Target, a DUF1876 domain-containing protein from Geodermatophilaceae (possibly one domain of it): MDATKNWTVTIEISEHDGHTRAVAKLHTGKNDEIAGLGFARLNPVDKDVPDIGDEIAAARALSDLSRRLLGTATDDIEQNSGAPAHLVM

Starting antibody Fv: VH: EVQLVESGGGLVQPGGSLRLSCAASGYDILLSSLHWVRQAPGKGLEWVARVKTYNGIASYNQKFKGRFTLSVDNSKNTAYLQMNSLRAEDTAVYYCARGLALWWGQGTLVTVSS VL: DIQMTQSPSSLSASVGDRVTITCRSSQSLLNSNGKDHLHWYQQKPGKAPKLLIYTATKLESGVPSRFSGSGSGTDFTLTISSLQPEDFATYFCSQTGKGSLTFGQGTKVEIK

The two are predicted to dock like this:
């Protein structure tokens, strides 16, 4: 069997008065864990459908986490190569 | 185009505080580390600090321990250098620089004088 | 801590001259990939430093070919093969291999 690595992302969601906050944490087994944050504010017509806020906040938290993970990778590439990174994002 | 623009420099009395800004454009500031480097008038370059913008972990030149703090505001694509307990010898142009110092800002002058 | 020592502190030369600046580090800058984490910058009065050479020998985009870098480990050289009037500046070496930046004290190049 081929070896696989497993990483886990946990998302903690809190809701208060139509405001939703999500924290997405990446767990790789290393000490330098990173997390992304996402926020949503529901329109008044959507206040009785809290899943919408949860979905939006979680998506934004995952997007933020992805950007921070890419930052880690970019920094590691520069440290390994000694060369400036010319990434176009 | 990648640009870094420093601001917030000025004249301050000894013992005072000042917050410098480094606004990034043309790239996501969370992409890599950001450094602050200073240059006193007529002197060489001196590394001040580094922040890993993507996780907020900072390291400092021991010379500035306890007086200077880096932070990042992702929503403004901006990093900050908070300078406290300023001394006359902190007078310098302060630059921010991305990554391995490929891109530098224009610098902002801090003058600490009575 | 890594110390970076440049030589000379200043020099005067004529347009067309070959100019050589040296940089010595207190520790080897060669990493496990065979790359030296040593860079050269040019700084003109009132301006931020500009990257010229990275990883000891690689010319940054847009930098004239009269600039070249050599050396490895602890001893490095920046060479300007034919000095031009726009090359009047201060030159710095730096290291980036330990998560911080350390700079040489600078070499001021004056044109006669």
């Amino acid at each position: 069997m081929d070896a696989t690595k497993n990483w886990t992302v946990t998302i903690e969601i809190s809701e208060h008065d139509g405001h939703t906050r999500a924290v997405a944490k990446l767990h790789t087994g290393k000490n330098d864990e990173i997390a992304g944050l996402g926020f949503a504010r529901l329109n008044p017509v959507d206040k009785d459908v809290p899943d919408i806020g949860d979905e939006i906040a979680a998506a934004r938290a995952l997007s933020d986490l992805s950007r921070r993970l890419l930052g880690t990778a970019t920094d590691d590439i520069e440290q390994n190569s000694g060369a400036p990174a010319h990434l176009v994002m | 185009e990648v640009q870094l623009v420093e601001s917030g420099g000025g004249l301050v009395q000894p013992g005072g505080s000042l917050r410098l800004s480094c606004a990034a454009s043309g790239y996501d500031i969370l992409l890599s580390s950001l450094h602050w480097v200073r240059q006193a008038p007529g002197k060489g370059l001196e590394w001040v600090a580094r922040v890993k913008t993507y996780n907020g972990i900072a390291s400092y030149n021991q010379k500035f321990k306890g007086r200077f703090t880096l932070s990042v505001d992702n929503s403004k694509n901006t990093a900050y250098l908070q300078m406290n307990s300023l001394r006359a010898e902190d007078t310098a142009v302060y630059y921010c620089a991305r990554g391995l110092a490929l891109w530098w800002g224009q610098g902002t002058l801090v003058t600490v004088s009575s | 801590d890594i110390q970076m020592t440049q030589s000379p502190s200043s020099l005067s030369a004529s347009v067309g001259d070959r100019v050589t600046i040296t940089c010595r580090s207190s520790q080897s800058l060669l990493n496990s990939n065979g790359k030296d984490h040593l860079h050269w910058y040019q700084q003109k009065p009132g301006k931020a430093p500009k990257l010229l050479i990275y990883t000891a020998t690689k010319l940054e985009s847009g930098v004239p070919s009269r600039f070249s870098g050599s050396g490895s480990g602890t001893d490095f050289t920046l060479t300007i093969s034919s000095l031009q009037p726009e090359d009047f500046a201060t030159y710095f070496c730096s290291q980036t291999g330990k998560g911080s930046l350390t700079f040489g004290q600078g070499t001021k190049v004056e044109i006669k």

The site is a helical stretch from about R67 to S81 and the loop after it. Target residues carry no prefix, while H: and L: mark the binder's heavy and light chains, each numbered sequentially. All structures and binding outcomes here are computed, not measured.

At the start, H:D28 and H:R50 form salt bridges with R67 and D75, and H:Y54 lies along the helix. H:L100 and H:L102 meet the helix end and the loop, while the light chain contacts N80 and G82 to P84. This design is the first running best.

## Candidate 1

H:S32L/H:L102D appears beneficial to predicted binding. The serine at H:32 only grazes E78, whereas leucine reaches T74, E78 and L87. H:D102 keeps the P84 contact but brings a negative charge near E78. H:S33 and H:L100 gain backbone hydrogen bonds to D75 and E78. The added packing may outweigh any repulsion, though neither mutation is tested alone. Both carry forward.

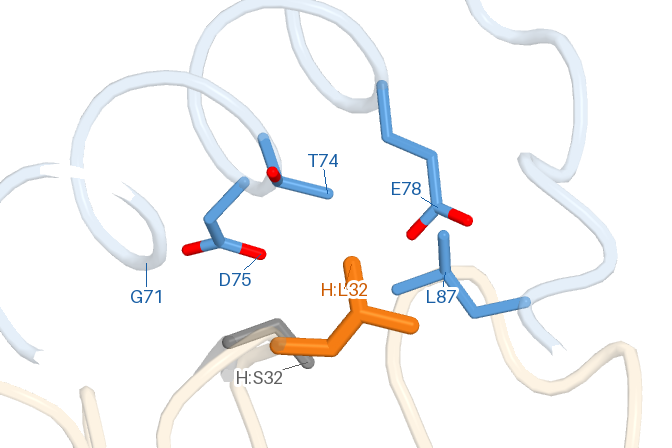
H:S32L near T74, E78 and L87, with the old side chain gray, the new one orange and target residues blue. The close-ups each come from a single predicted structure, whose polar contacts are dashed; some don't hold up in repeat predictions, and the text doesn't count them.

## Candidate 2

Upon H:S33Y/H:Y54D, the complex is predicted to form far less readily, and the model cannot place the binder with confidence. Both original residues hydrogen-bond to D75, and H:Y54 also covers R68, G71 and T72. Aspartate probably loses that cover and repels D75, while tyrosine may crowd the space a serine filled. The pair is dropped.

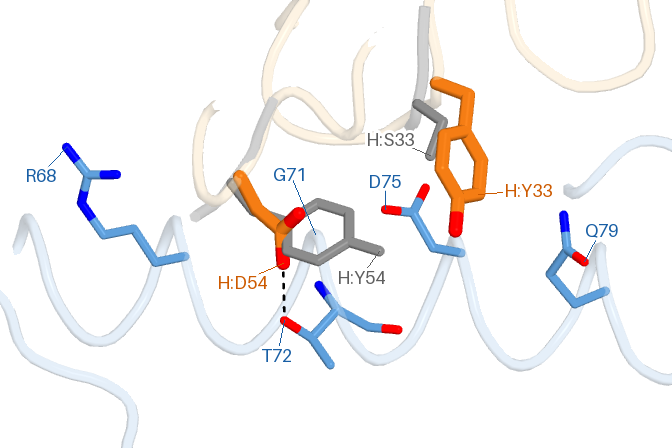
H:Y54D and H:S33Y beside R68, G71, T72 and D75.

## Candidate 3

The binder bearing H:T53A/L:Y54A is predicted to stick far worse than the running best, with no dependable binding geometry. H:T53 only brushes R68, but the framework residue L:Y54 rests against A83 and P84. Aromatic rings stack well on proline, so losing this one is the likelier cause. Neither mutation is kept.

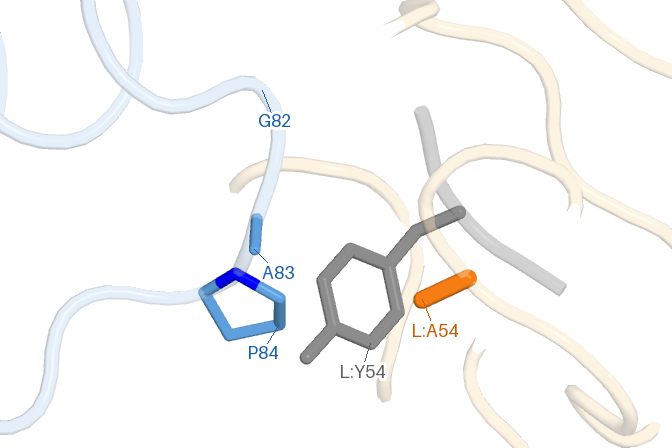
L:Y54A next to G82, A83 and P84.

## Candidate 4

Predicted affinity after H:G26Y/H:Y27R/H:T53I/H:D102N stands far below that of the running best, and the docking is uncertain. H:G26 makes a backbone hydrogen bond with M89, H:Y27 and H:T53 touch the target lightly, and H:D102 contacts P84. Asparagine removes the like charge near E78, but any benefit is hidden, perhaps because replacing H:G26 and H:Y27 reshapes CDR-H1. The running best stays.

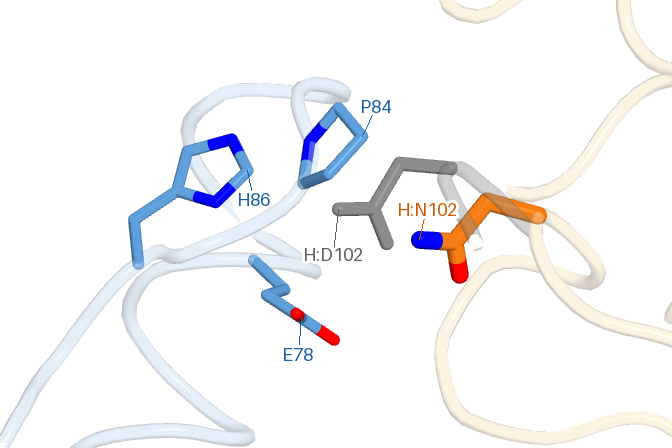
H:D102N near E78, P84 and H86.

## Candidate 5

The binder with H:R98K/H:L100G is a weaker predicted hit than the running best. H:R98 lies against L87 and hydrogen-bonds to its backbone, while lysine hardly reaches it. Glycine at H:100 keeps the backbone bond to E78 but gives up leucine's packing against E78, G82, A83 and P84. A new contact between L:H39 and G82 apparently does not compensate, and both mutations are discarded.

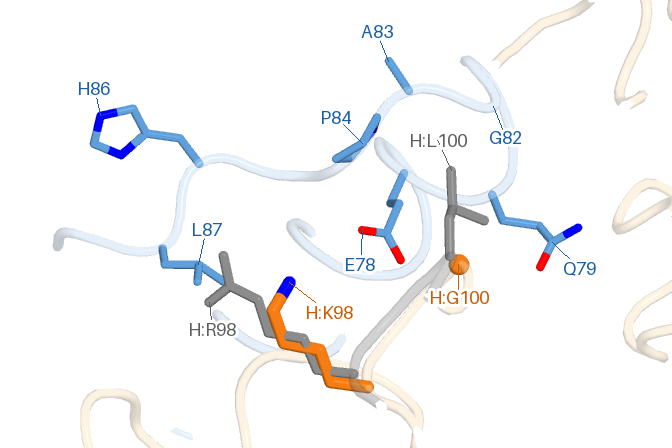
H:L100G and H:R98K with E78, G82, A83, P84 and L87.

## Candidate 6

H:Y54N/L:N33D appears strongly detrimental to predicted binding, leaving no trustworthy model of the complex. Asparagine can hydrogen-bond but cannot span R68 to D75 as H:Y54 does. L:N33 bonds to the N80 backbone, and aspartate has no side-chain donor to offer a carbonyl. Either loss could matter, and neither mutation is kept.

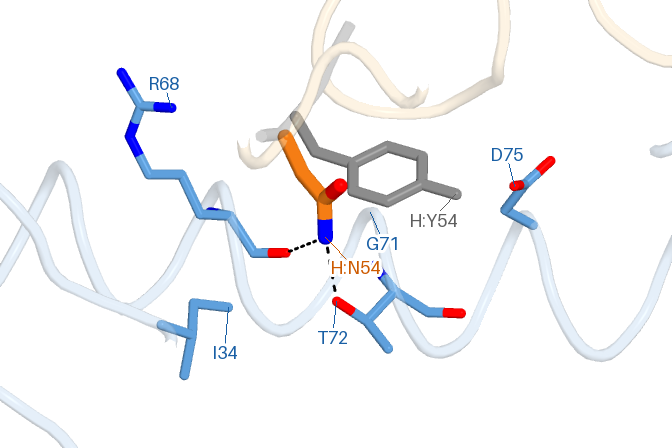
H:Y54N beside R68, G71, T72 and D75.

## Candidate 7

Upon H:R50F/H:Y54V, the modelled complex forms far less readily and has no reliable arrangement. The original side chains hold D75 through a salt bridge and a hydrogen bond. Their nonpolar replacements can make neither, which would leave the carboxylate short of partners. The running best is unchanged.

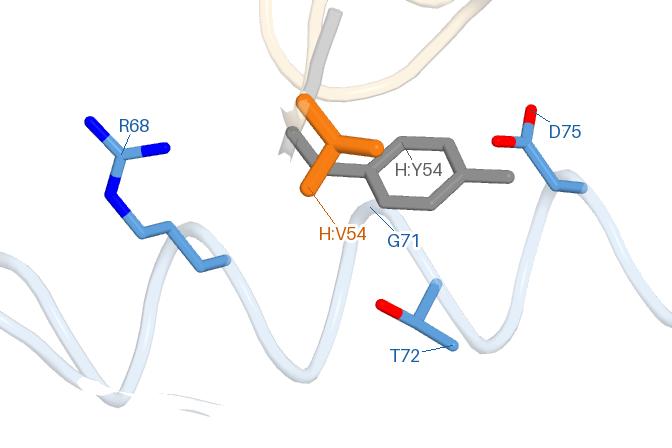
H:Y54V with R68, G71, T72 and D75.

## Candidate 8

The binder bearing H:L31I/H:R98F/L:H37R is expected to stick far worse than the running best, and its placement is unresolved. Beforehand, H:L31 contacts L70 and L87, H:R98 bonds to the L87 backbone, and L:H37 bonds to the backbone of Q79 and N80. Phenylalanine cannot donate a hydrogen bond, and arginine may be too long for the histidine's spot. All three are dropped.

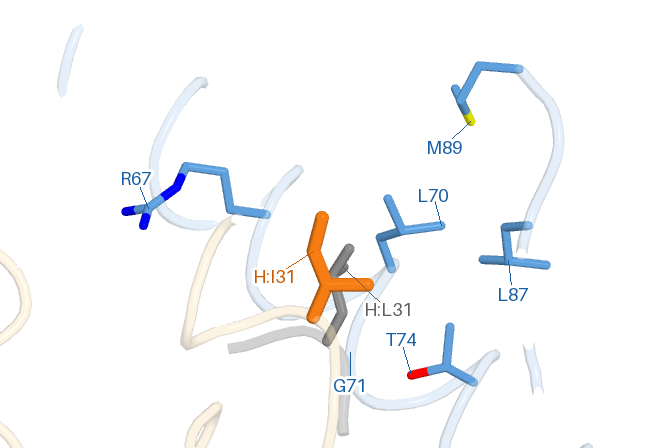
H:L31I near L70, T74 and L87.

## Candidate 9

Computed affinity after H:G26S/H:L100P/L:N33M/L:Y54H stands far below that of the running best, without a credible docked structure. The original residues contact M89, E78, N80 and the A83 to P84 stretch. Proline lacks a backbone NH and may distort CDR-H3, methionine cannot replace asparagine's hydrogen bond, and histidine offers P84 a smaller ring. The causes cannot be separated, and the set is dropped.

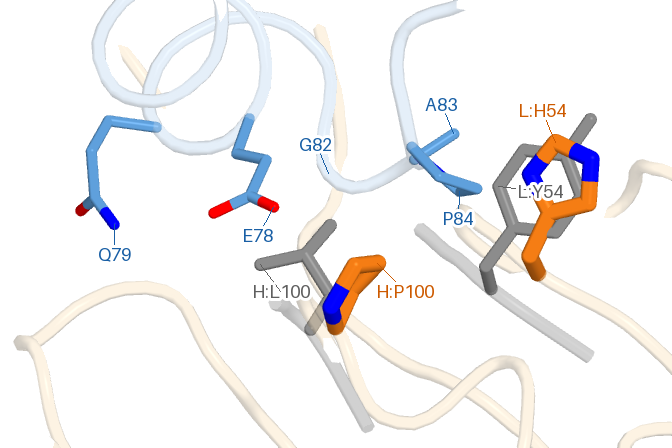
H:L100P and L:Y54H around E78, G82, A83 and P84.

## Candidate 10

The binder with H:G26N/H:R98N/L:Y54I is a much weaker predicted hit, and the model settles on no convincing complex. The mutations replace the glycine that bonds with M89, shorten the side chain that reaches L87, and remove the ring beside A83 and P84. Isoleucine is hydrophobic but may lack the flat face that suits proline. Nothing carries forward.

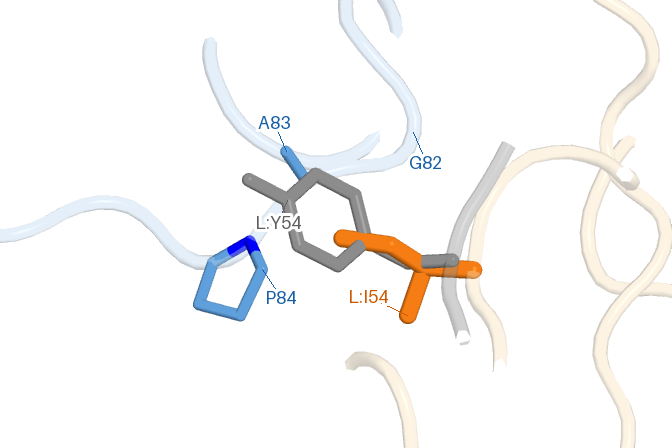
L:Y54I next to G82, A83 and P84.

## Candidate 11

H:L31P/H:S33K/H:Y54L/H:G99A appears highly detrimental to predicted binding, with the binder's position left in doubt. H:S33 and H:Y54 again give up their hydrogen-bonding hydroxyls at D75. Lysine could pair with that acid in principle but may not fit. Proline at H:31, beside L70 and L87, and alanine at H:99, near E78, could also strain their loops. The running best stays.

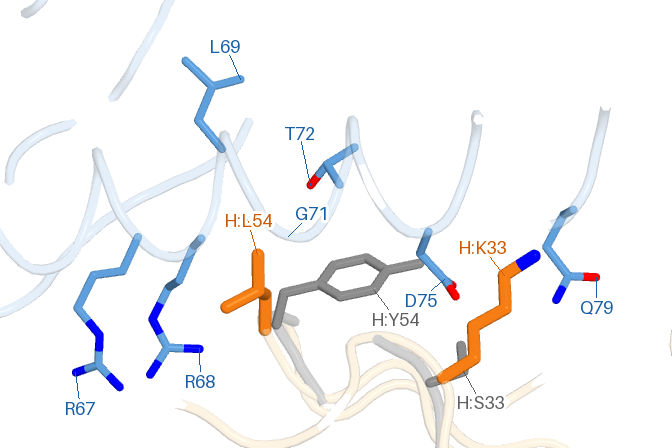
H:Y54L and H:S33K, laid onto the earlier design's pose, near R68, G71, T72 and D75.

## Candidate 12

Upon H:L31Q/H:L100V/L:K35N, the complex is predicted to form more readily. L:K35 only skims S81, whereas asparagine hydrogen-bonds to its backbone. H:V100 retains leucine's contacts except A83, and L:H37 and L:H39 gain packing against S81 and G82. However, H:Q31 trades the L70 and L87 contacts for light ones with G71, T74 and D75, and L:E60 loses a hydrogen bond to H86. A closer light-chain fit may explain the gain. All three mutations carry forward.

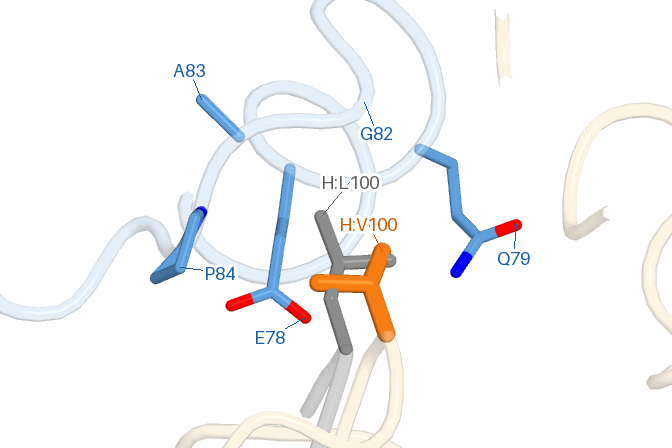
H:L100V with E78, G82, A83 and P84.

## Candidate 13

The binder bearing H:L32G/L:D36N/L:T57S/L:G97L is predicted to stick better than the running best. Glycine at H:32 gives up packing against T74 and E78 but forms a backbone-to-backbone hydrogen bond with G71. The framework residue H:N74 gains bonds to D64 and R67, while H:S33 and H:V100 lose their backbone bonds, suggesting that the heavy chain shifts along the helix. L:L97 just reaches Q79, and L:36 and L:57 make no lasting contact. The four mutations are kept together.

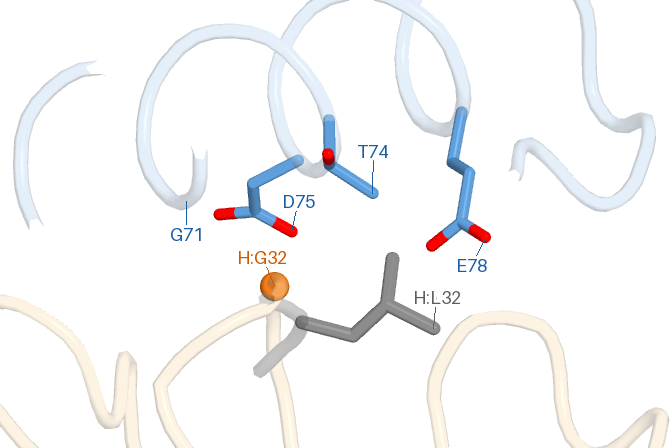
H:L32G near G71, T74, D75 and E78.

## Candidate 14

Predicted affinity after H:Q31L/H:V100I/L:L30I/L:T96S stands about level with that of the running best. H:Q31 by now contacts L70 and hydrogen-bonds to T74, and leucine keeps only the L70 contact. Isoleucine at H:100 meets E78 and P84 just as valine does, and the light-chain mutations have little or no target contact. H:G32 and L:H37 also lose bonds to G71 and N80, so the contacts do not fully explain the tie. The set is not adopted.

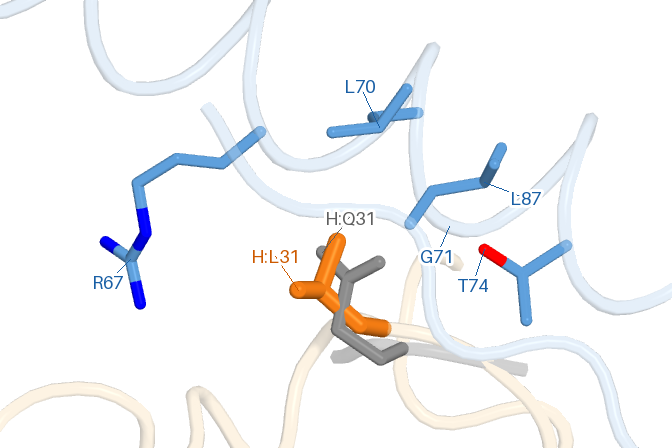
H:Q31L beside L70, T74 and L87.

## Candidate 15

The binder with L:L38H/L:A56G/L:G99I is a comparable predicted hit to the running best. L:38 and L:56 stay clear of the target, while isoleucine at L:99 loses the glycine's backbone bond to Q79. Bonds from H:G32, L:N33 and L:N35 to the target backbone also disappear, suggesting that these are individually dispensable. The running best is retained.

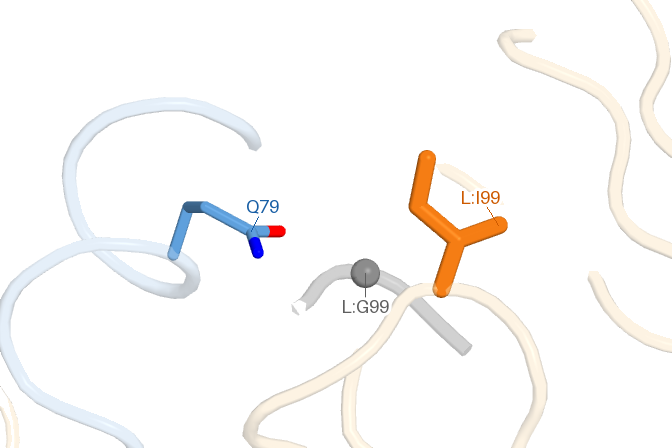
L:G99I next to Q79.

## Candidate 16

H:G32Y/H:I57E/L:L38H/L:K58T appears beneficial to predicted binding. In place of glycine's bond with G71, H:Y32 lies against T74, E78 and A85 and hydrogen-bonds to the A85 backbone. H:V100 regains its bond to E78, and L:N33 switches from the backbone of N80 to its side chain. The bonds from H:N74 to R67 and L:N35 to S81 are lost. Tyrosine is the likeliest contributor, since the other mutated positions have no stable target contact, but it is not tested alone. All four carry forward.

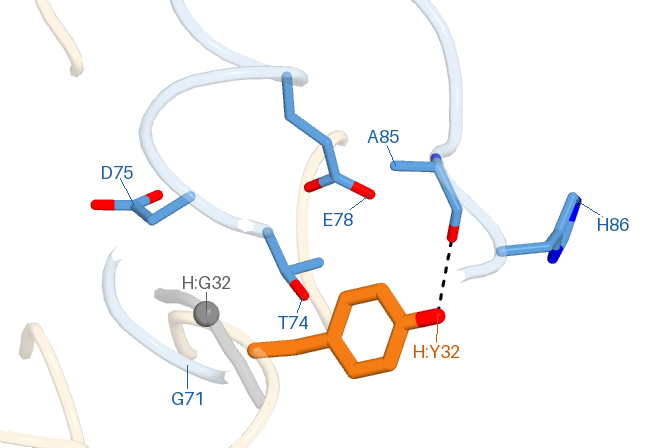
H:G32Y among T74, E78 and A85.

## Candidate 17

Upon H:Q31L/H:V100I/H:D102T, the modelled complex forms less readily. H:Q31 hydrogen-bonds to T74 and the L87 backbone, whereas leucine keeps the L70 contact and a backbone bond to T74 but loses L87. H:I100 adds contact with A83, and H:T102 touches P84 as aspartate does. The first two mutations were tolerated in candidate 14, so the cost may come from H:D102T or from glutamine's larger role in this background. The set is dropped.

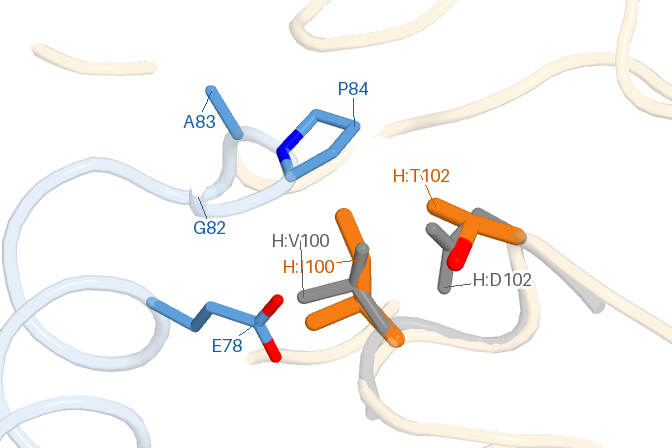
H:V100I and H:D102T near E78, A83 and P84.

## What the predictions favor

Candidate 16 is the best design overall, with a confidently modelled interface and predicted binding far better than the start.

Final sequence: VH: EVQLVESGGGLVQPGGSLRLSCAASGYDILQYSLHWVRQAPGKGLEWVARVKTYNGEASYNQKFKGRFTLSVDNSKNTAYLQMNSLRAEDTAVYYCARGVADWWGQGTLVTVSS VL: DIQMTQSPSSLSASVGDRVTITCRSSQSLLNSNGNNHHHWYQQKPGKAPKLLIYTASTLESGVPSRFSGSGSGTDFTLTISSLQPEDFATYFCSQTLKGSLTFGQGTKVEIK

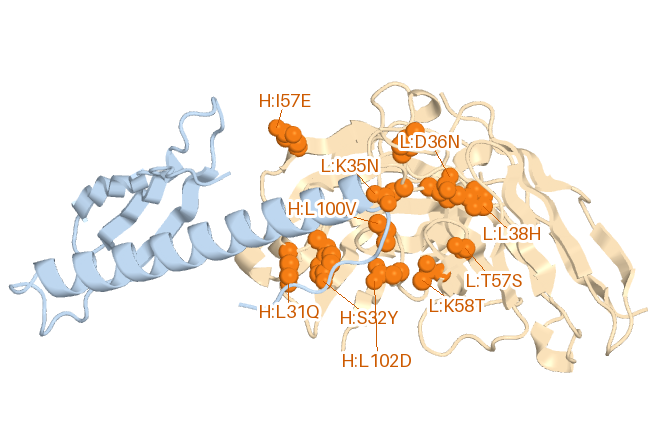
The whole final complex, with the target pale blue, the binder pale orange and side chains that differ from the start as orange spheres.

Along the helix, the predictions favor an acid at H:28 for R67, a leucine at H:30 against R67 and R68, and a polar cluster around D75: a small hydroxyl at H:33, arginine at H:50 and tyrosine at H:54. Where the helix meets the loop, the best design uses glutamine at H:31 and tyrosine at H:32 to combine packing with hydrogen bonds to T74, A85 and L87, although leucine and glycine also appear at H:32 in improved candidates.

Around E78 and P84, the favored set is a compact hydrophobic side chain at H:100, aspartate at H:102 and tyrosine at L:54. The Q79 to G82 turn suits the polar side chains of L:N31, L:N33, L:N35 and L:H37, which bond mostly to its backbone.

The predictions argue against replacing H:Y54 or L:Y54, enlarging H:S33, changing H:G26 or H:R98, and putting glycine or proline at H:100. Every such mutation came with others, so these warnings rest on patterns across candidates rather than isolated effects.